# Shaping a minibinder against FliW

A binding site that mixes oily side chains, charged groups and exposed backbone poses a chemical problem. A binder must cover the nonpolar patches while finding partners for the polar atoms it shields from water. The target here was one such surface on the flagellar assembly factor FliW from Verrucomicrobiota, and the binder was a 70-residue miniprotein.

Target sequence: MNAVQTETETEAKGISKLDFSFPHGLVGFESVKLFSLLQKDNDSSHAWLQMMEGPELSFLLVPSISFFPDYAPDVSKDDLELLKIQSPESLVMYNIVTIRDGGKATANLKGPVLFNMDNGIGGQFIAKNALEFAVDQPLPL

Starting binder: MSAQERLIERVRRRFKEAKAEGGSGLLRIPIELPVEEVDDAIEFIREVVKLLKEIFPPDQEVLILFIVRN

Computed backbone of the complex, before any changes:
Amino acid sequence: MNAVQTETETEAKGISKLDFSFPHGLVGFESVKLFSLLQKDNDSSHAWLQMMEGPELSFLLVPSISFFPDYAPDVSKDDLELLKIQSPESLVMYNIVTIRDGGKATANLKGPVLFNMDNGIGGQFIAKNALEFAVDQPLPL
Amino acid sequence: MSAQERLIERVRRRFKEAKAEGGSGLLRIPIELPVEEVDDAIEFIREVVKLLKEIFPPDQEVLILFIVRN
């Protein structure tokens, strides 16, 4: 029996490291299933999503509600069922930030990344209302 | 100088090295960083954006790749 399904506690330097399974990976990296969510203790302004296999890239995550208060992606019932949510309080939503040419820092609002903090299942889902959002939404800097 | 300010100076050096190496098409620039060195994500992003504009011409395609360490 696995006593810890979702979390690997790392106490060095006040960093939380939580392990997640992404059954469908991320868009563009569908074969990568194992990730860690890294965050400084008592700091919810951002997080890092680290691939734990494959090319081992990291993704900067910003909390959806903190930066885009009107953001309301319509994630399908089938997609939410993949997360096995039993309590809405366990669901956390982020957007991936990309920094590219022309000095653009953007968030992917079409494909939010959702985490079930109770069971360690995560996923990136394309919202049913994705036509309302940009894949490269400028951050409010 | 804070840890984040030192990180930004390392990013500056990395960008200058990438520019000097050159190439055609999209430049993918890996940035390695310890998680604890970013204290203010908005300011970190703002400073990286500023460095891209300062160092690279506007028509150079660039993509930042993060490699985070715990």

All structures and outcomes below came from computation, and none was measured at the bench. Each candidate carried one change to the binder and was compared with the current lead, initially the starting design.

## D39→Q

The binder's loop residue D39 formed a salt bridge with target K40. Changing it to glutamine was predicted to weaken binding sharply. Q39 only grazed target K40 and D43, and binder V35 lost contact with target L38. The missing charge pair was conspicuous, but these contacts could not establish the cause.

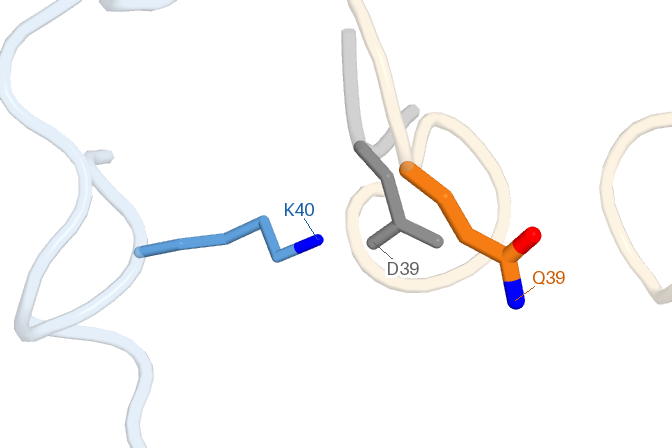
D39→Q beside target K40, with the old side chain gray, the new one orange and target residues blue. Only one of the repeated predictions is pictured each time, with dashes for its possible hydrogen bonds; the description keeps to bonds found in a majority of the models.

## V49→E

V49, in the binder's second helix, rested against target G103. The calculation strongly disfavored glutamate here. E49 could not be placed with confidence, so any explanation is tentative, but a charged group may have been hard to accommodate so close to the target's backbone.

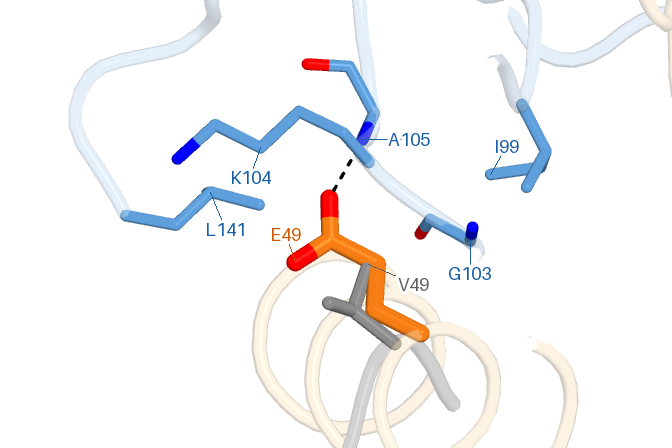
V49→E with target I99, G103, K104, A105 and L141.

## L63→V

On the binder's second strand, L63 leaned on target R100. Valine in its place was expected to enhance affinity, and this candidate became the current lead. V63 only brushed target T98, I99 and R100, while binder V68 gained contact with target Q50. Valine branches next to the backbone and suits strands, so it may have steadied this one.

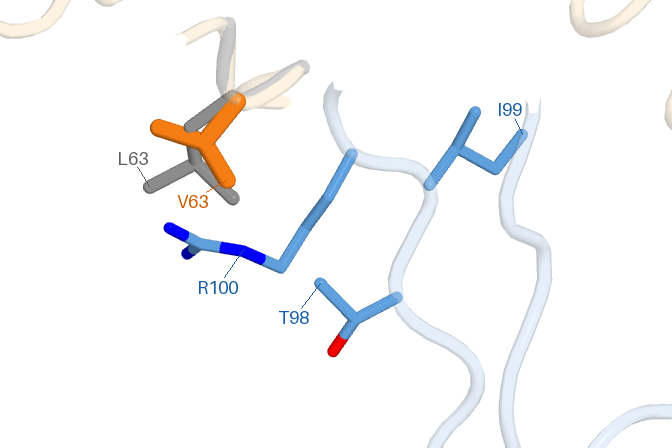
L63→V alongside target T98, I99 and R100.

## N70→S

The binder's last residue, N70, touched target L38 and made a backbone hydrogen bond to target K13. Serine was predicted to be harmless but no help, so it was not kept. S70 barely reached target T10, K17 and L38, suggesting that the original contacts contributed little.

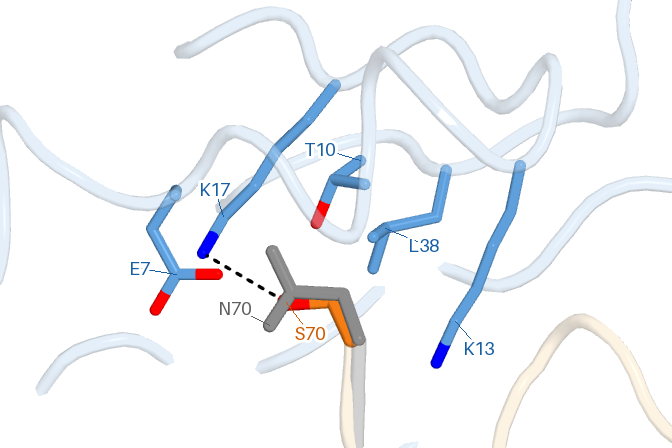
N70→S among target E7, T10, K13, K17 and L38.

## D39→A

Alanine next replaced binder D39, the salt-bridge partner of target K40. The predicted effect was strongly negative. A39 made only glancing contact with target K40 and D43, and binder V68 slipped off target Q50. Alanine offers neither charge nor side-chain hydrogen bonding, which may have left the loop less well supported.

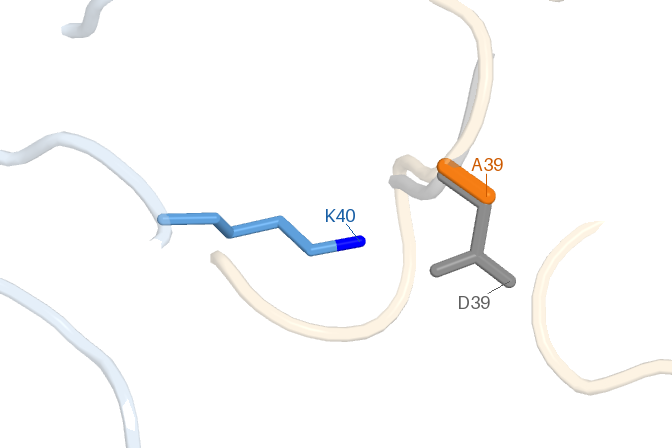
D39→A next to target K40.

## I67→V

I67, on the binder's second strand, skimmed target E56 and S58. Trimming it to valine left predicted binding about the same, and the current lead stood. V67 was similarly peripheral, near target E56, L57 and S58, so the deleted methyl group had probably done little.

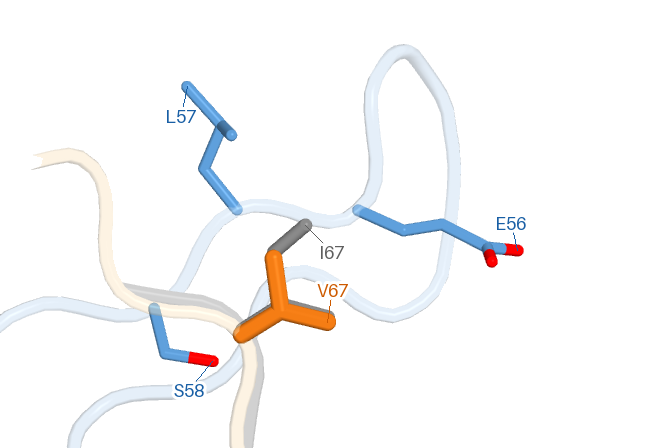
I67→V near target E56, L57 and S58.

## N70→E

Binder N70, with its contacts to target K13 and L38, was changed to glutamate. The calculation showed no real preference, and asparagine stayed. E70 hydrogen-bonded to target T10 and formed a salt bridge with target K17. At a chain end, such bonds may barely repay the water and mobility they cost.

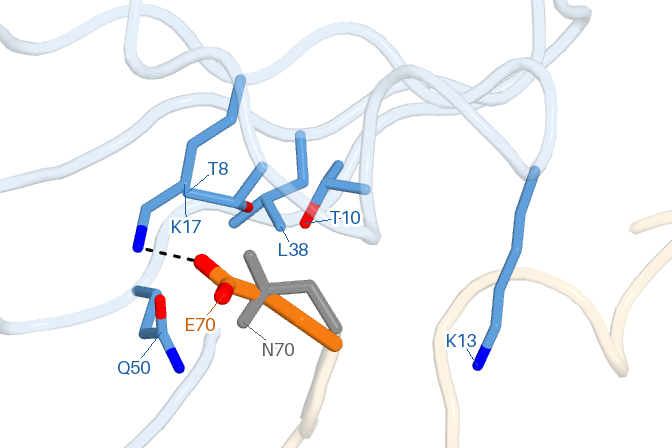
E70 replacing N70, with target T8, T10, K13, K17, L38 and Q50.

## V63→F

Binder V63, in light contact with target T98, I99 and R100, became phenylalanine. This was expected to reduce affinity greatly. The ring settled against target T98 and R100, but binder V62 stopped nestling against target D101 and binder V68 left target Q50. The extra bulk may have unseated the strand.

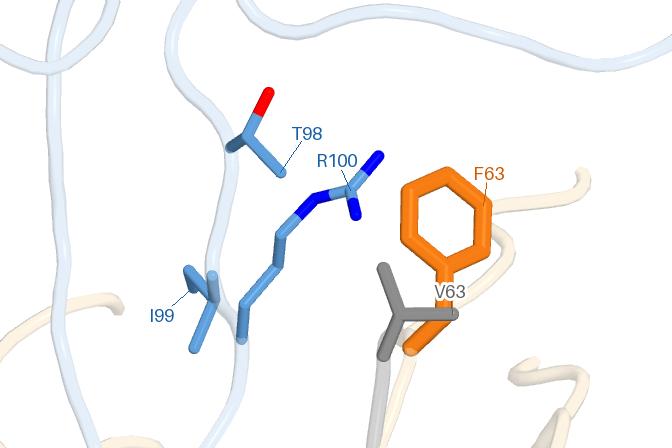
V63→F with target T98, I99 and R100.

## L65→W

Farther along that binder strand, L65 scarcely touched target L57. Tryptophan was predicted to be harmful. W65 did press against target L57, so the contacts did not explain the setback.

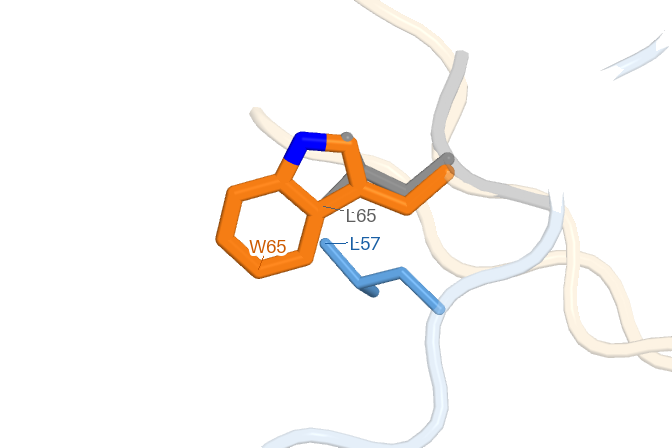
L65→W beside target L57.

## A41→V

In the binder's second helix, A41 lay against target H46. Valine there was predicted to strengthen binding, and the candidate took over as the current lead. V41 reached target S45 and L60 as well as H46, and binder R46 gained contact with target L141. The added methyl groups probably filled space that alanine had left open.

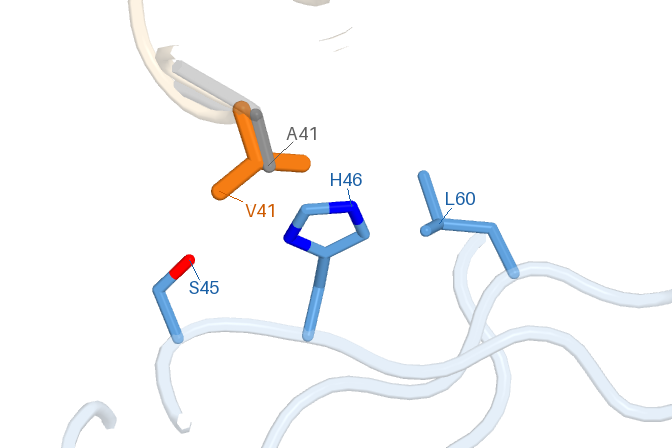
A41→V among target S45, H46 and L60.

## V63→L

In the current lead, binder V63 rested on target R100. Restoring leucine was disfavored by the calculation. L63 only grazed target T98, I99 and R100. Binder V62 lost a backbone hydrogen bond to target D101, binder N70 its hydrogen bond to target T10, and binder E36 its contact with target I15. Valine again seemed to seat the strand better.

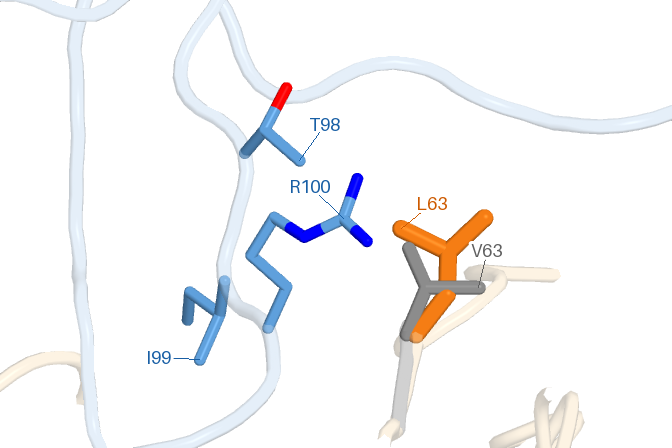
V63→L alongside target T98, I99 and R100.

## F66→I

F66, on the binder's second strand, touched target W48, S58 and I99 and paired its backbone with S58. Isoleucine was predicted to weaken binding severely. I66 retained the W48 and S58 contacts but no longer reached I99. Binder V62 also lost its backbone pairing with target D101, and binder E36 and V41 lost contacts. The aromatic ring apparently spanned a gap too wide for isoleucine.

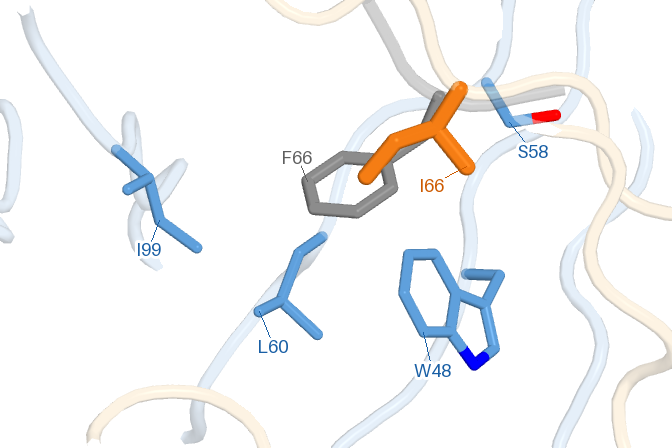
F66→I with target W48, S58, L60 and I99.

## R46→Y

R46, in the binder's second helix, lay against target L141. For tyrosine, the predicted effect was large and negative. Y46 found no lasting partner, and binder E36 left target I15. A rigid ring may have been unable to follow the path of arginine's flexible chain.

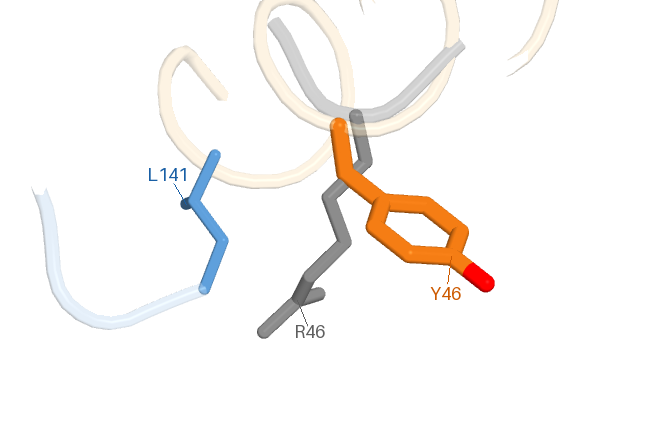
R46→Y near target L141.

## L33→F

On the binder's first strand, L33 met target W48. Phenylalanine was expected to leave affinity essentially unchanged and was not adopted. F33 still met W48. Binder N70 gained contact with target K17, while binder E36 and V41 lost target I15 and S45, respectively. Either nonpolar side chain seemed adequate.

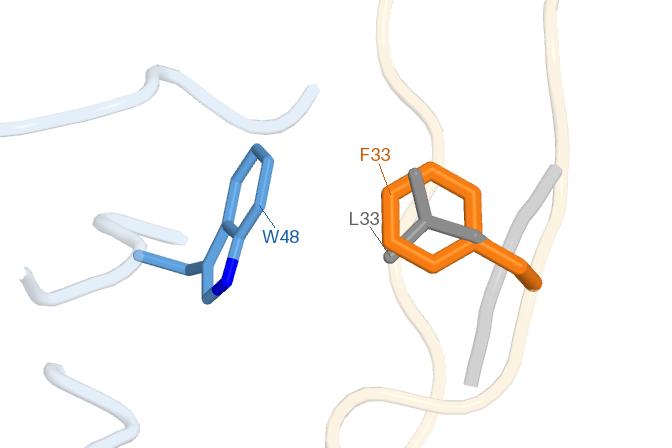
L33→F beside target W48.

## V49→I

Binder V49, against target G103, was enlarged to isoleucine. The predicted effect was neutral, leaving the current lead in place. I49 extended to target K104 and A105, but binder I45 lost target L139 and binder R46 lost target L141. The gains and losses may have cancelled.

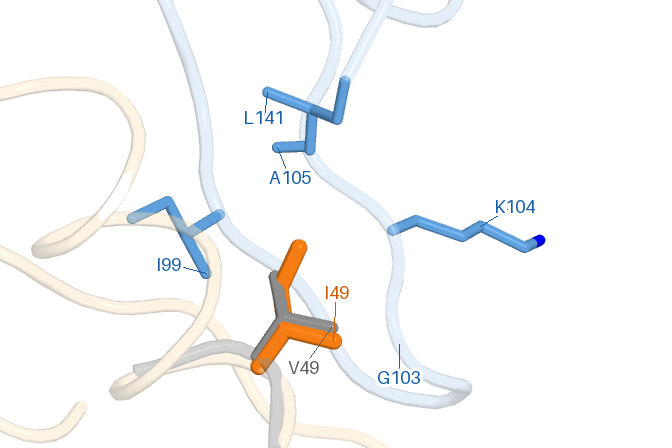
V49→I with target I99, G103, K104, A105 and L141.

## V38→D

The binder's loop residue V38 hydrogen-bonded through its backbone to target K40. Aspartate was expected to reduce affinity. D38 kept that bond and added others to target H46 and W48, but binder V35 lost target L38 and W48, and binder E36 lost target I15. The new polar bonds probably came at the expense of the loop's nonpolar fit.

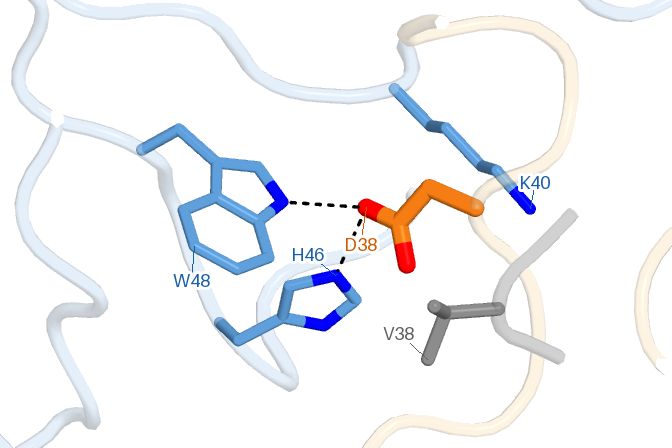
V38→D among target K40, H46 and W48.

## E61→R

E61, in a binder loop, sat just within reach of target D101. Reversing its charge with arginine made little predicted difference, and glutamate remained. R61 was equally distant and formed no salt bridge, so opposite charges in loose proximity apparently offered little.

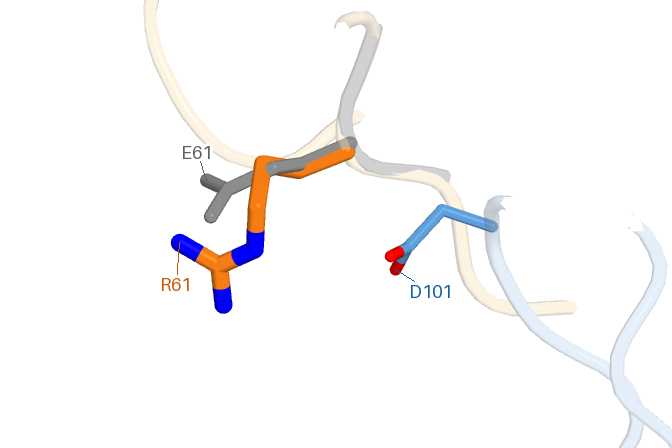
E61→R near target D101.

## D39→S

Binder D39, still paired with target K40, was changed to serine. This was predicted to be harmless, though it did not displace the current lead. S39 only brushed target K40 and D43, so the salt bridge was not indispensable in this design. Aspartate and serine can both cap the start of a helix, which might explain why they outdid glutamine and alanine, although those were tested in earlier leads.

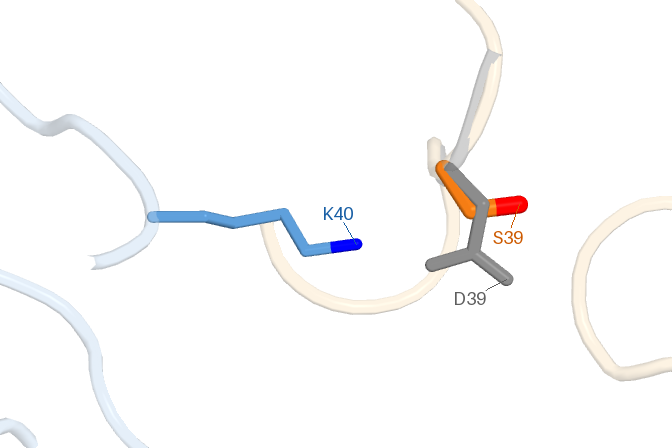
D39→S next to target K40.

## V49→A

Binder V49, the neighbor of target G103, was shortened to alanine. The calculation rated the two about equally, and valine stayed. A49 still touched G103, while binder L52 gained target I99 and binder K53 lost G103. With alanine, valine and isoleucine all tolerated, nonpolar character seemed to matter more than size.

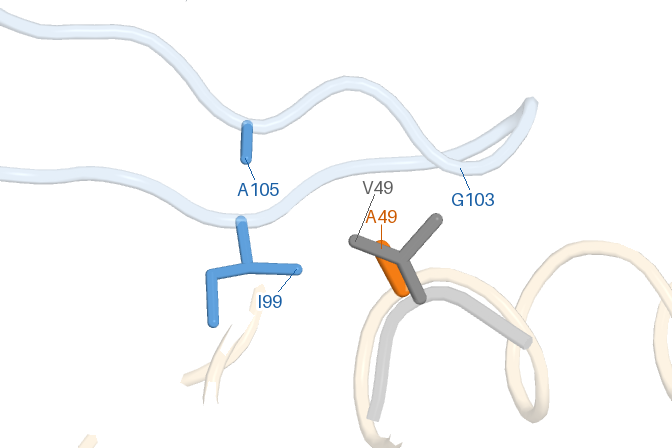
V49→A with target I99, G103 and A105.

## The final design

The best design carried L63→V and A41→V. It was predicted to bind far better than the starting binder, with a confidently modelled interface.

Final binder: MSAQERLIERVRRRFKEAKAEGGSGLLRIPIELPVEEVDDVIEFIREVVKLLKEIFPPDQEVVILFIVRN

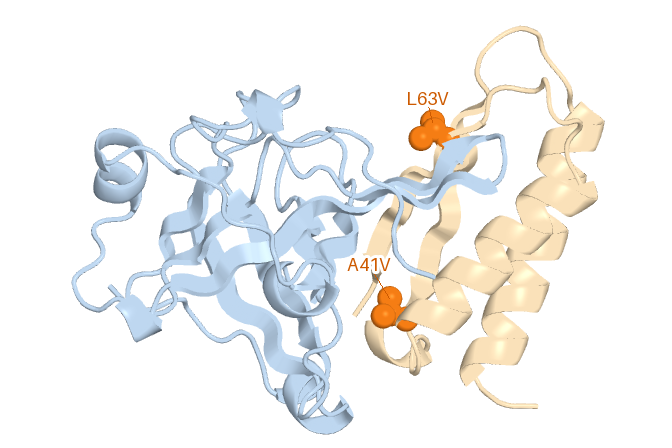
The final complex, with the target pale blue, the binder pale orange and side chains that differ from the start as orange spheres.

## What FliW wants from a binder

The predictions favored a binder strand that paired its backbone with target S58, I99 and D101, using binder F66, I64 and V62. Position 66 did best with a ring spanning target W48 and I99. Position 63 preferred compact valine to leucine or phenylalanine, and tryptophan at 65 was disfavored.

Along the binder's second helix, valine at 41 fitted against target S45, H46 and L60, while binder I42 and I45 covered the nonpolar patch around target F67, I99, L139 and L141. The calculation preferred arginine to tyrosine at 46, and an aliphatic residue to glutamate at 49.

In the binder's loop, the predictions favored keeping V35 against target I15, L38 and W48, avoiding aspartate at 38, and using aspartate or serine at 39. Binder positions 33, 61, 67 and 70 tolerated the changes tried. Added contacts alone were a poor guide, especially when neighboring ones were lost in exchange.